A helical minibinder against a CheW-like domain

A threonine stood on a loop at one side of the site, offering both its hydroxyl group and its backbone for hydrogen bonding, beside a largely helical surface. The target was a CheW-like domain-containing protein from an Acidobacteriota bacterium, and the binder had 75 residues.

Target sequence: MSVHRSSDNERLRRRAGETVILFSVGGAKFAIAASAVDEIRDLAGLQKLVLGTLGQKFAKVKQMLERQGQRYFVVDACEHFHLAMARPTRLLVLRHAPAAVTVNAIDCMLELNAMQALPRAFSGEERDWYRGLALINGRVIPVVRPEAFLSKAEVILIEASLRGREAGARAVAGA

Starting binder: SKEELEEKMRELVAKLFELEFKLTLTIKEYKEAKKKGSSKEEIERLAERIEDLKEEIKETQEEIDRAFDEYERLQ

Modelled complex:
Amino acid sequence: MSVHRSSDNERLRRRAGETVILFSVGGAKFAIAASAVDEIRDLAGLQKLVLGTLGQKFAKVKQMLERQGQRYFVVDACEHFHLAMARPTRLLVLRHAPAAVTVNAIDCMLELNAMQALPRAFSGEERDWYRGLALINGRVIPVVRPEAFLSKAEVILIEASLRGREAGARAVAGA
Amino acid sequence: SKEELEEKMRELVAKLFELEFKLTLTIKEYKEAKKKGSSKEEIERLAERIEDLKEEIKETQEEIDRAFDEYERLQ
């Protein structure tokens, strides 16, 4: 790639194109860094996740996936964003967390040139969800924080619940 | 500290599972006692135990929520 001496070389390098995946949840559009997604796949092989009474805290996590010897907790994006339920069609397997996200559609991949910080009008919960706002095809699209789908604290609780259930299953079987 | 809260959350979830397991067993015992026509006193004792376990579960869930919220504040 030849470097053209352009009139914008001092200014343009600030956001040299971050690739994002544009996806849909409950009729709304969102973007996520492509670097945060390890795989986009269909919904085959999802297993029910049972958390006992802890399940009330984790309404958005009802399924899990075992993939390449790794366990992923499946987050329903409609529940996460408090959006009307719609049929999911794809799963975003996250690269840096044991989590995957069901979404209603994958729209495209594109490069972002700029991202704006969240206005102060956004609530505390939304500030946790979003990294910023992007202008894509004339629309303002939230760019999500991949880590907000399932926090480390949430993973700790879910894993502890699974450990207890596995231990309890062994104890019952041995009796 | 964050590490202490992590361990506390794990301990509370283990406690929660233990209580749920005990509740399940006690509910089974209650149903068998009713089916067999056990004494009114035994049935009432089991019912009281069930309610006590439900309250302990609720209290443990509240402790989990507090530990979770504190952990989230530490980022």
């Amino acid at each position: 790639m030849s470097v053209h001496r352009s009139s914008d070389n001092e200014r343009l390098r600030r956001r040299a194109g971050e690739t994002v995946i544009l996806f849909s949840v409950g009729g709304a559009k969102f973007a996520i860094a492509a670097s945060a997604v390890d795989e986009i796949r269909d919904l085959a092989g999802l297993q029910k996740l049972v958390l006992g009474t802890l399940g009330q805290k984790f309404a958005k996590v009802k399924q899990m996936l075992e993939r390449q010897g790794q366990r992923y907790f499946v987050v329903d994006a409609c529940e996460h964003f408090h959006l009307a339920m719609a049929r999911p069609t794809r799963l975003l397997v996250l690269r840096h967390a044991p989590a995957a996200v069901t979404v209603n559609a994958i729209d495209c991949m594109l490069e972002l040139n700029a991202m704006q910080a969240l206005p102060r009008a956004f609530s505390g919960e939304e500030r946790d969800w979003y990294r910023g706002l992007a202008l894509i095809n004339g629309r303002v699209i939230p760019v999500v924080r991949p880590e907000a789908f399932l926090s480390k604290a949430e993973v700790i609780l879910i894993e502890a619940s699974l450990r207890g259930r596995e231990a309890g299953a062994r104890a019952v079987a041995g009796a | 500290s964050k590490e202490e809260l992590e361990e506390k959350m794990r301990e509370l979830v283990a406690k929660l599972f233990e209580l749920e397991f005990k509740l399940t067993l006690t509910i089974k015992e209650y149903k068998e006692a009713k089916k067999k026509g056990s004494s009114k006193e035994e049935i009432e004792r089991l019912a009281e135990r069930i309610e006590d376990l439900k309250e302990e579960i609720k209290e443990t869930q509240e402790e989990i929520d507090r530990a979770f919220d504190e952990y989230e504040r530490l980022q």

The threonine was the target's T53. The binder's first helix ran along the target from K152 to V172, while its second met T53, K57 and the region around A153. All structures were computed, and each change in binding reflects a prediction of the interface, with nothing measured. Each step altered the running best, which at first was the starting design.

The first step, K28R, was predicted to leave the running best roughly matched as a binder. Neither lysine nor arginine at this first-helix position held a steady contact with the target, so exchanging one positive side chain for another had little to act on. The lysine stayed.

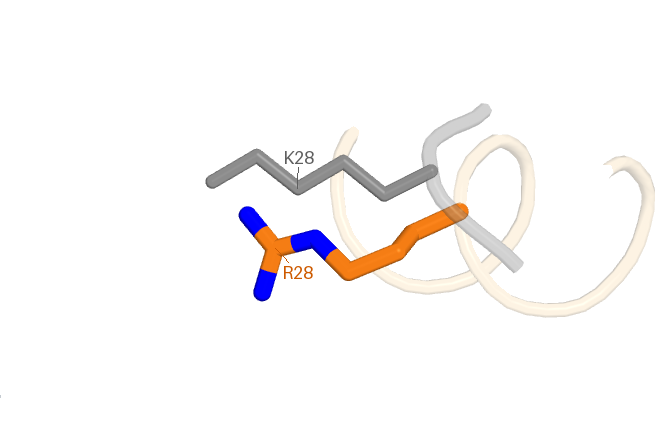
K28R, with no target residue near enough to draw; close-ups show the old side chain in gray, the new in orange and target residues in blue. Each close-up shows one of several predicted models, with close polar atoms joined by dashes; the text goes by what most predictions agree on, which may be fewer bonds.

The F21A variant's affinity was estimated to be higher than that of the running best. The phenylalanine, on the first helix, had rested against the target's V172, whereas alanine only grazed G168, A171 and V172. Elsewhere, binder L16 gained contact with target T53, F17 with S161 and T24 with V172, while V13 left S161 and E20 lost its hydrogen bond to the T53 backbone. Removing the ring probably let the helix settle against the target's small residues. F21A was carried forward.

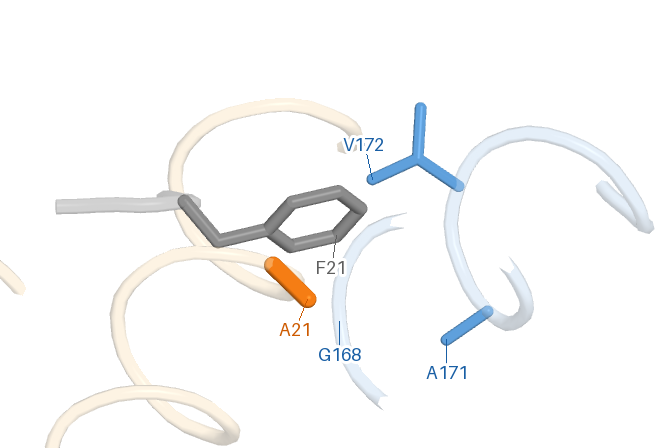
F21A beside target G168, A171 and V172.

A21I, compared with the new running best, was predicted to reduce affinity. Isoleucine found no steady partner, and the contacts just gained by binder L16, F17 and T24 disappeared. A branched side chain apparently brought back the crowding that alanine had relieved, so alanine remained.

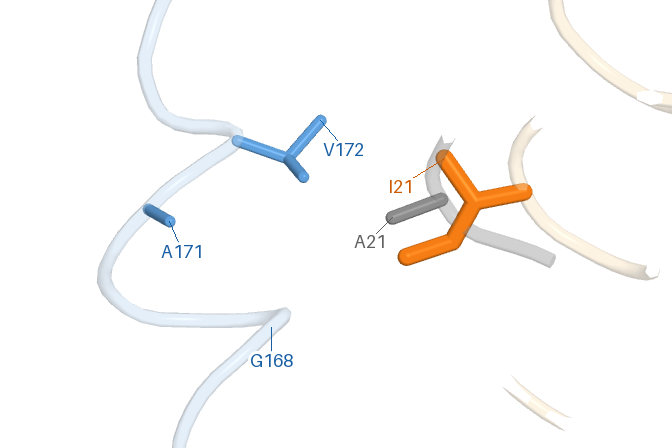
A21I beside target G168, A171 and V172.

With L16I, the running best was expected to be about equalled. Leucine on the first helix had lain against target T53 and L54, and its isomer reached only T53. The L54 contact seemed dispensable here, but the substitution offered no advantage and was set aside.

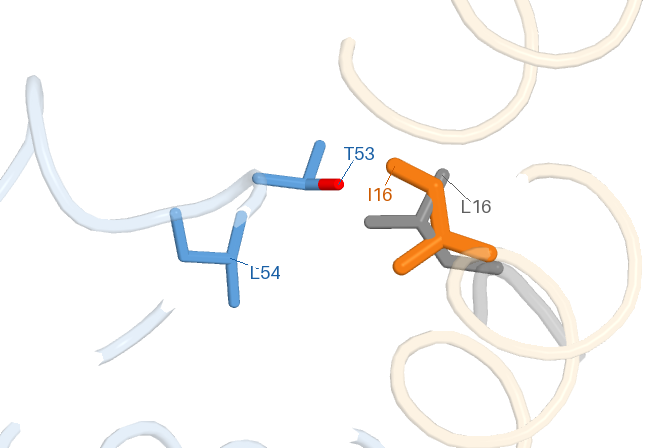
L16I with target T53 and L54.

The estimated affinity of E72I fell far below that of the running best. The glutamate, near the end of the second helix, had formed a hydrogen bond with target S151. Isoleucine, which has no polar side-chain atoms, merely brushed S151 and A153, and binder M9 lost contact with A153. The hydrogen bond probably helped anchor this end of the interface, and E72 was retained.

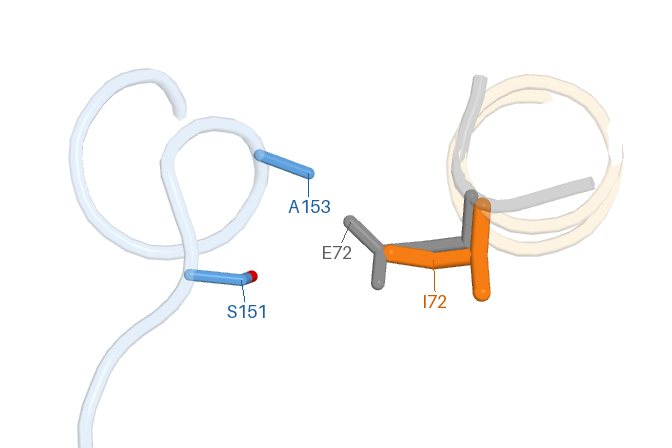
E72I with target S151 and A153.

L25A+F68Y was predicted to reduce affinity greatly. On the first helix, L25 had covered target V172 and A175, which alanine no longer reached. On the second, F68 had nestled among K57, A153, E154 and L157, and tyrosine kept all but K57. Binder Q61 gained a hydrogen bond to T53, but L16 and T24 lost packing. Either substitution could have been responsible, and neither was kept.

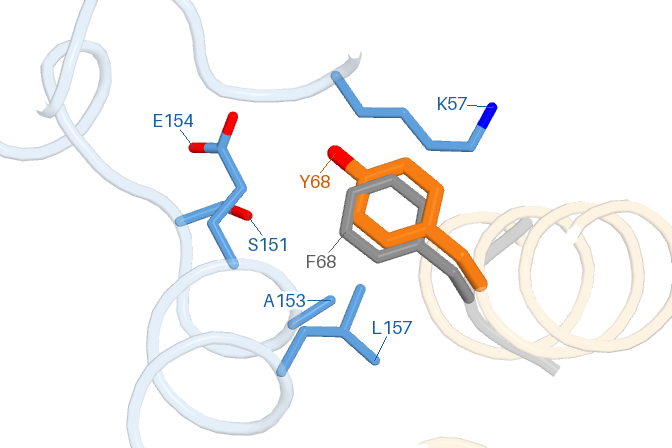
F68Y, from L25A+F68Y, among target K57, S151, A153, E154 and L157.

Against V13F+L25T, the running best was computed to be much the better binder. V13, on the first helix, had fitted against target L54 and A160, and L25 against V172 and A175. The variant could not be placed on the target with confidence, so its contacts were unknown. A ring may have been too large at 13, or threonine too short and polar at 25. Both were discarded.

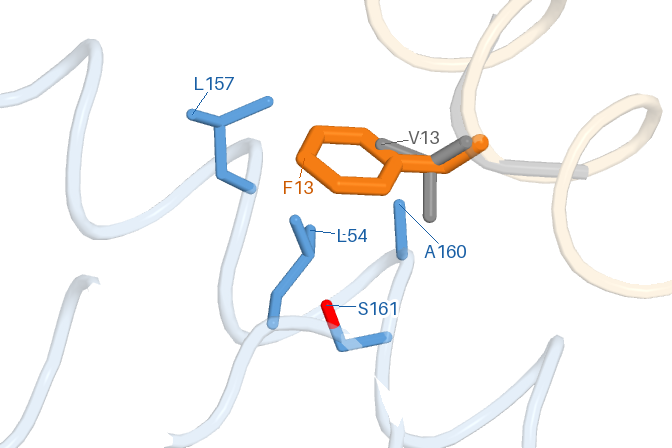
V13F, with the variant laid onto the earlier design's pose, near target L54, L157, A160 and S161.

The affinity of L16M+F68Y was estimated to be far lower than that of the running best. Methionine only skimmed target T53, where leucine had packed against both T53 and L54, while tyrosine kept the same partners as phenylalanine. Its recurrence in a poorly faring pair cast suspicion on the added hydroxyl, which is costly to bury without a partner, but F68Y was never tested alone. The pair was dropped.

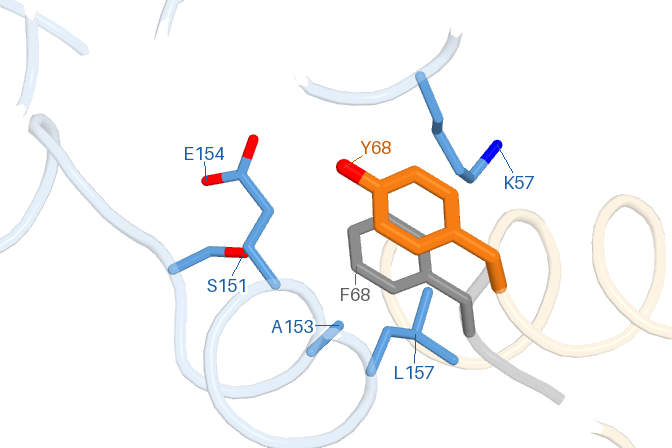
F68Y, from L16M+F68Y, among target K57, S151, A153, E154 and L157.

F68L was predicted to weaken binding sharply. Leucine still touched target A153 and L157 but lost K57 and E154, and on the other helix L16, F17 and T24 each lost a contact. This single substitution suggested that hydrophobicity was insufficient at 68: the broad phenyl ring probably also lay against the hydrocarbon stems of the two charged residues. F68 stayed.

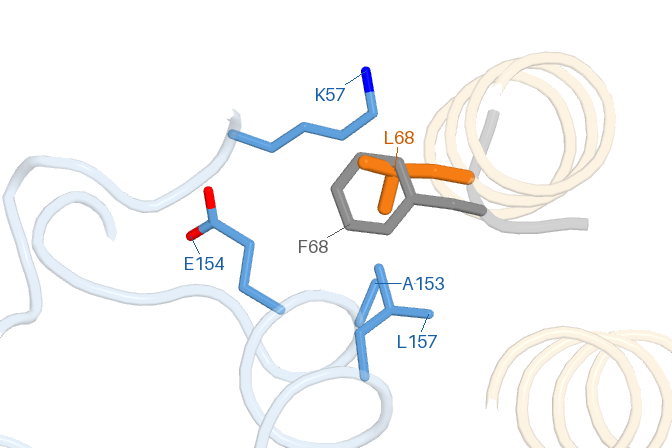
F68L with target K57, A153, E154 and L157.

V13I+F68W was expected to leave the running best far ahead. Both substitutions enlarged side chains that were already packed, V13 against target L54 and A160, and F68 between K57 and L157. No reliable binding arrangement emerged. Overfilling was plausible, although it could not be assigned to either position, and neither change was adopted.

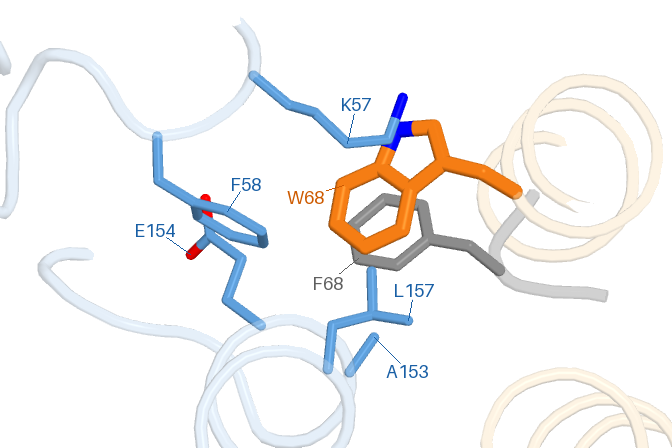
F68W, from V13I+F68W, near target K57, F58, A153, E154 and L157.

The F17W variant's estimated affinity was close to that of the running best. Phenylalanine on the first helix had lain over target S161, G164 and R165, and tryptophan covered G164, R165 and G168. Binder E20 regained its hydrogen bond to the T53 backbone, while L16 and T24 lost their packing. There appeared to be room for a larger ring but no net benefit, so it was not taken up.

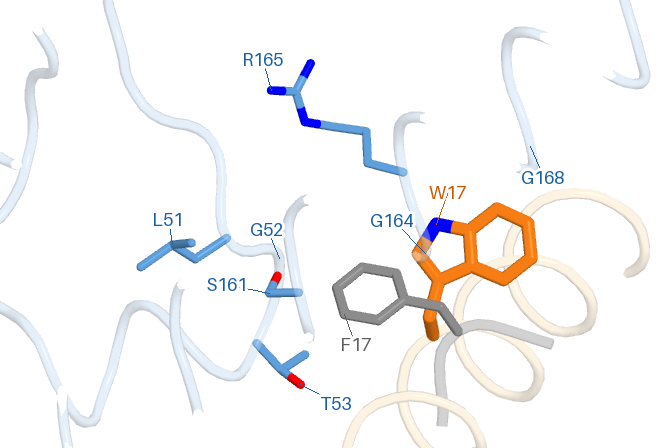
F17W near target L51, G52, T53, S161, G164, R165 and G168.

K28R, now made in the design carrying A21, was predicted to enhance affinity. Both lysine and arginine made only glancing contact with target V172, so the contacts did not explain the gain. The same substitution had been neutral in the starting design, which suggested a dependence on context. R28 joined the running best.

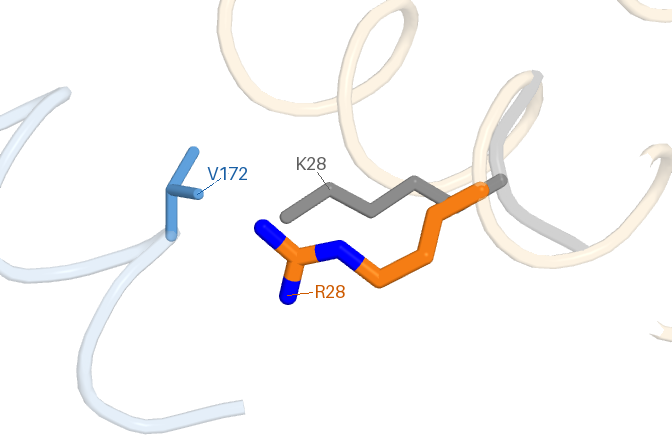
K28R beside target V172.

With F17Y+Y71H, the running best was outperformed in the prediction. Y17 kept the packing on target S161, G164 and R165, added T53, and formed hydrogen bonds to the backbone of L51, T53 and L54. Its hydroxyl thus linked the binder to the target's loop, as phenylalanine's side chain could not. On the second helix, H71 rested on A153 as tyrosine had, and elsewhere E6 gained packing on K152. The hydrogen bonds offered the likelier explanation, though neither substitution was isolated. Both were carried forward.

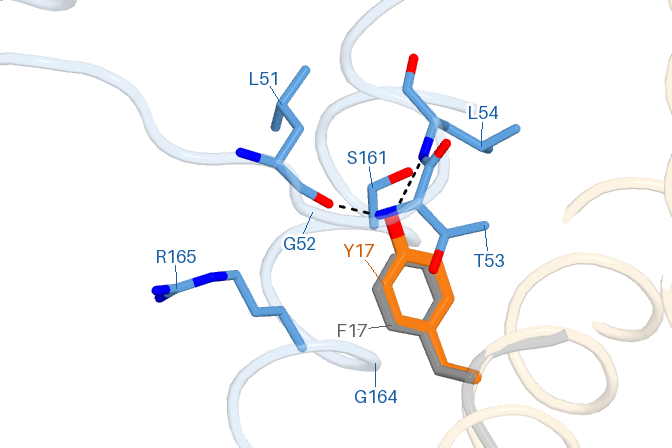
F17Y, from F17Y+Y71H, with target L51, G52, T53, L54, S161, G164 and R165.

The affinity of R28V was estimated to be lower than that of the running best. Arginine had lightly touched target V172 and A175, and valine had no steady contact. So little contact hardly accounted for the loss, although valine's shorter reach or poorer helix-forming tendency may have contributed. Arginine remained.

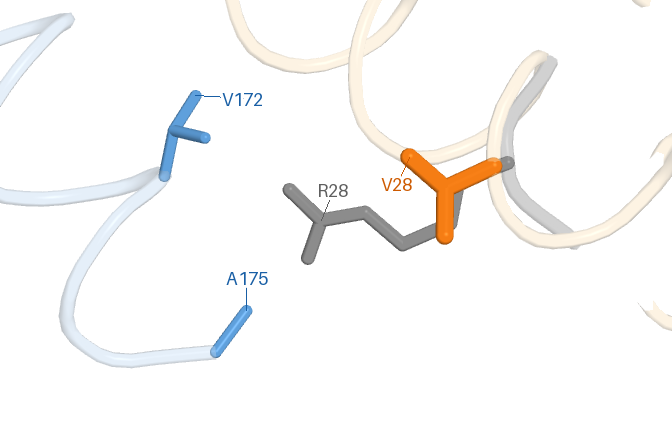
R28V near target V172 and A175.

A21E was predicted to reduce affinity severely. Alanine now sat against target G168, whereas glutamate made no lasting contact. Binder Y17 lost its packing on T53 and its hydrogen bond to L54, and T24 lost V172. As with phenylalanine and isoleucine, the side chain was probably too large, and here it also brought a charge to a nonpolar patch. A21 was retained.

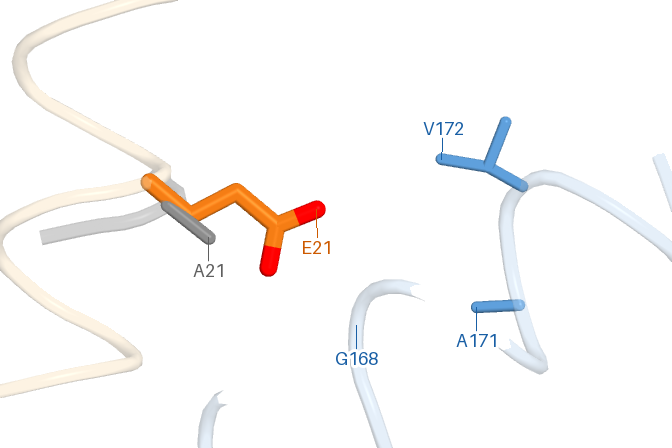
A21E beside target G168, A171 and V172.

D65Q was expected to roughly match the running best. The aspartate on the second helix had formed a salt bridge with target K57, and glutamine replaced it with a hydrogen bond. A neutral polar partner evidently served about as well, and the aspartate was left in place.

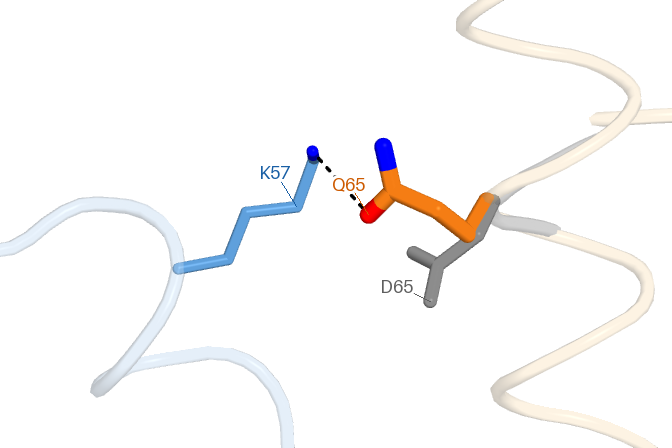
D65Q with target K57.

The best design overall carried F17Y+F21A+K28R+Y71H. It was predicted to bind far better than the starting design, and its interface was modelled with confidence.

Final binder: SKEELEEKMRELVAKLYELEAKLTLTIREYKEAKKKGSSKEEIERLAERIEDLKEEIKETQEEIDRAFDEHERLQ

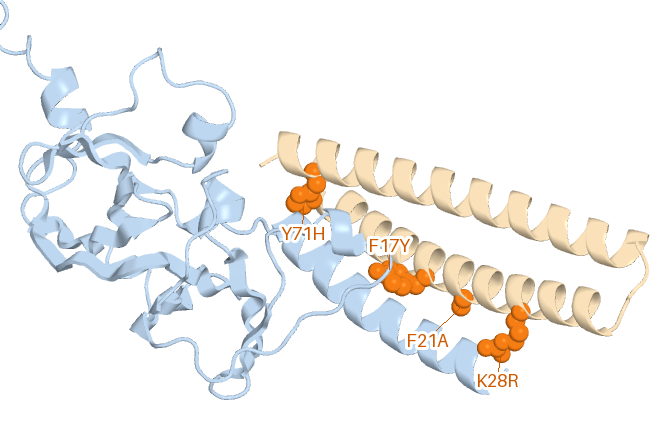
The final complex, with the target in pale blue, the binder in pale orange and side chains that differ from the start as orange spheres.

The predictions favored a binder that matched side-chain size to each part of this target. Opposite G168, position 21 did best with alanine, and larger or charged residues were to be avoided. Position 17 suited an aromatic ring over G164 and R165, with tyrosine, introduced alongside H71, also bonding to the backbone around T53. On the second helix, the interface appeared to rest on phenylalanine at 68, among K57, A153, E154 and L157, and on glutamate at 72, hydrogen-bonded to S151. Leucine at 68 and isoleucine at 72 were each strongly disfavored.

Other preferences were less certain. Larger rings at 68, larger residues at 13 and smaller ones at 25 fared poorly, though only in pairs, leaving F68, V13 and L25 as the prudent choices. Arginine was favored at 28 once A21 was present, for reasons the contacts left open. The predictions allowed some freedom at 16, where leucine or isoleucine served, and at 65, where either aspartate or glutamine could partner the target's K57.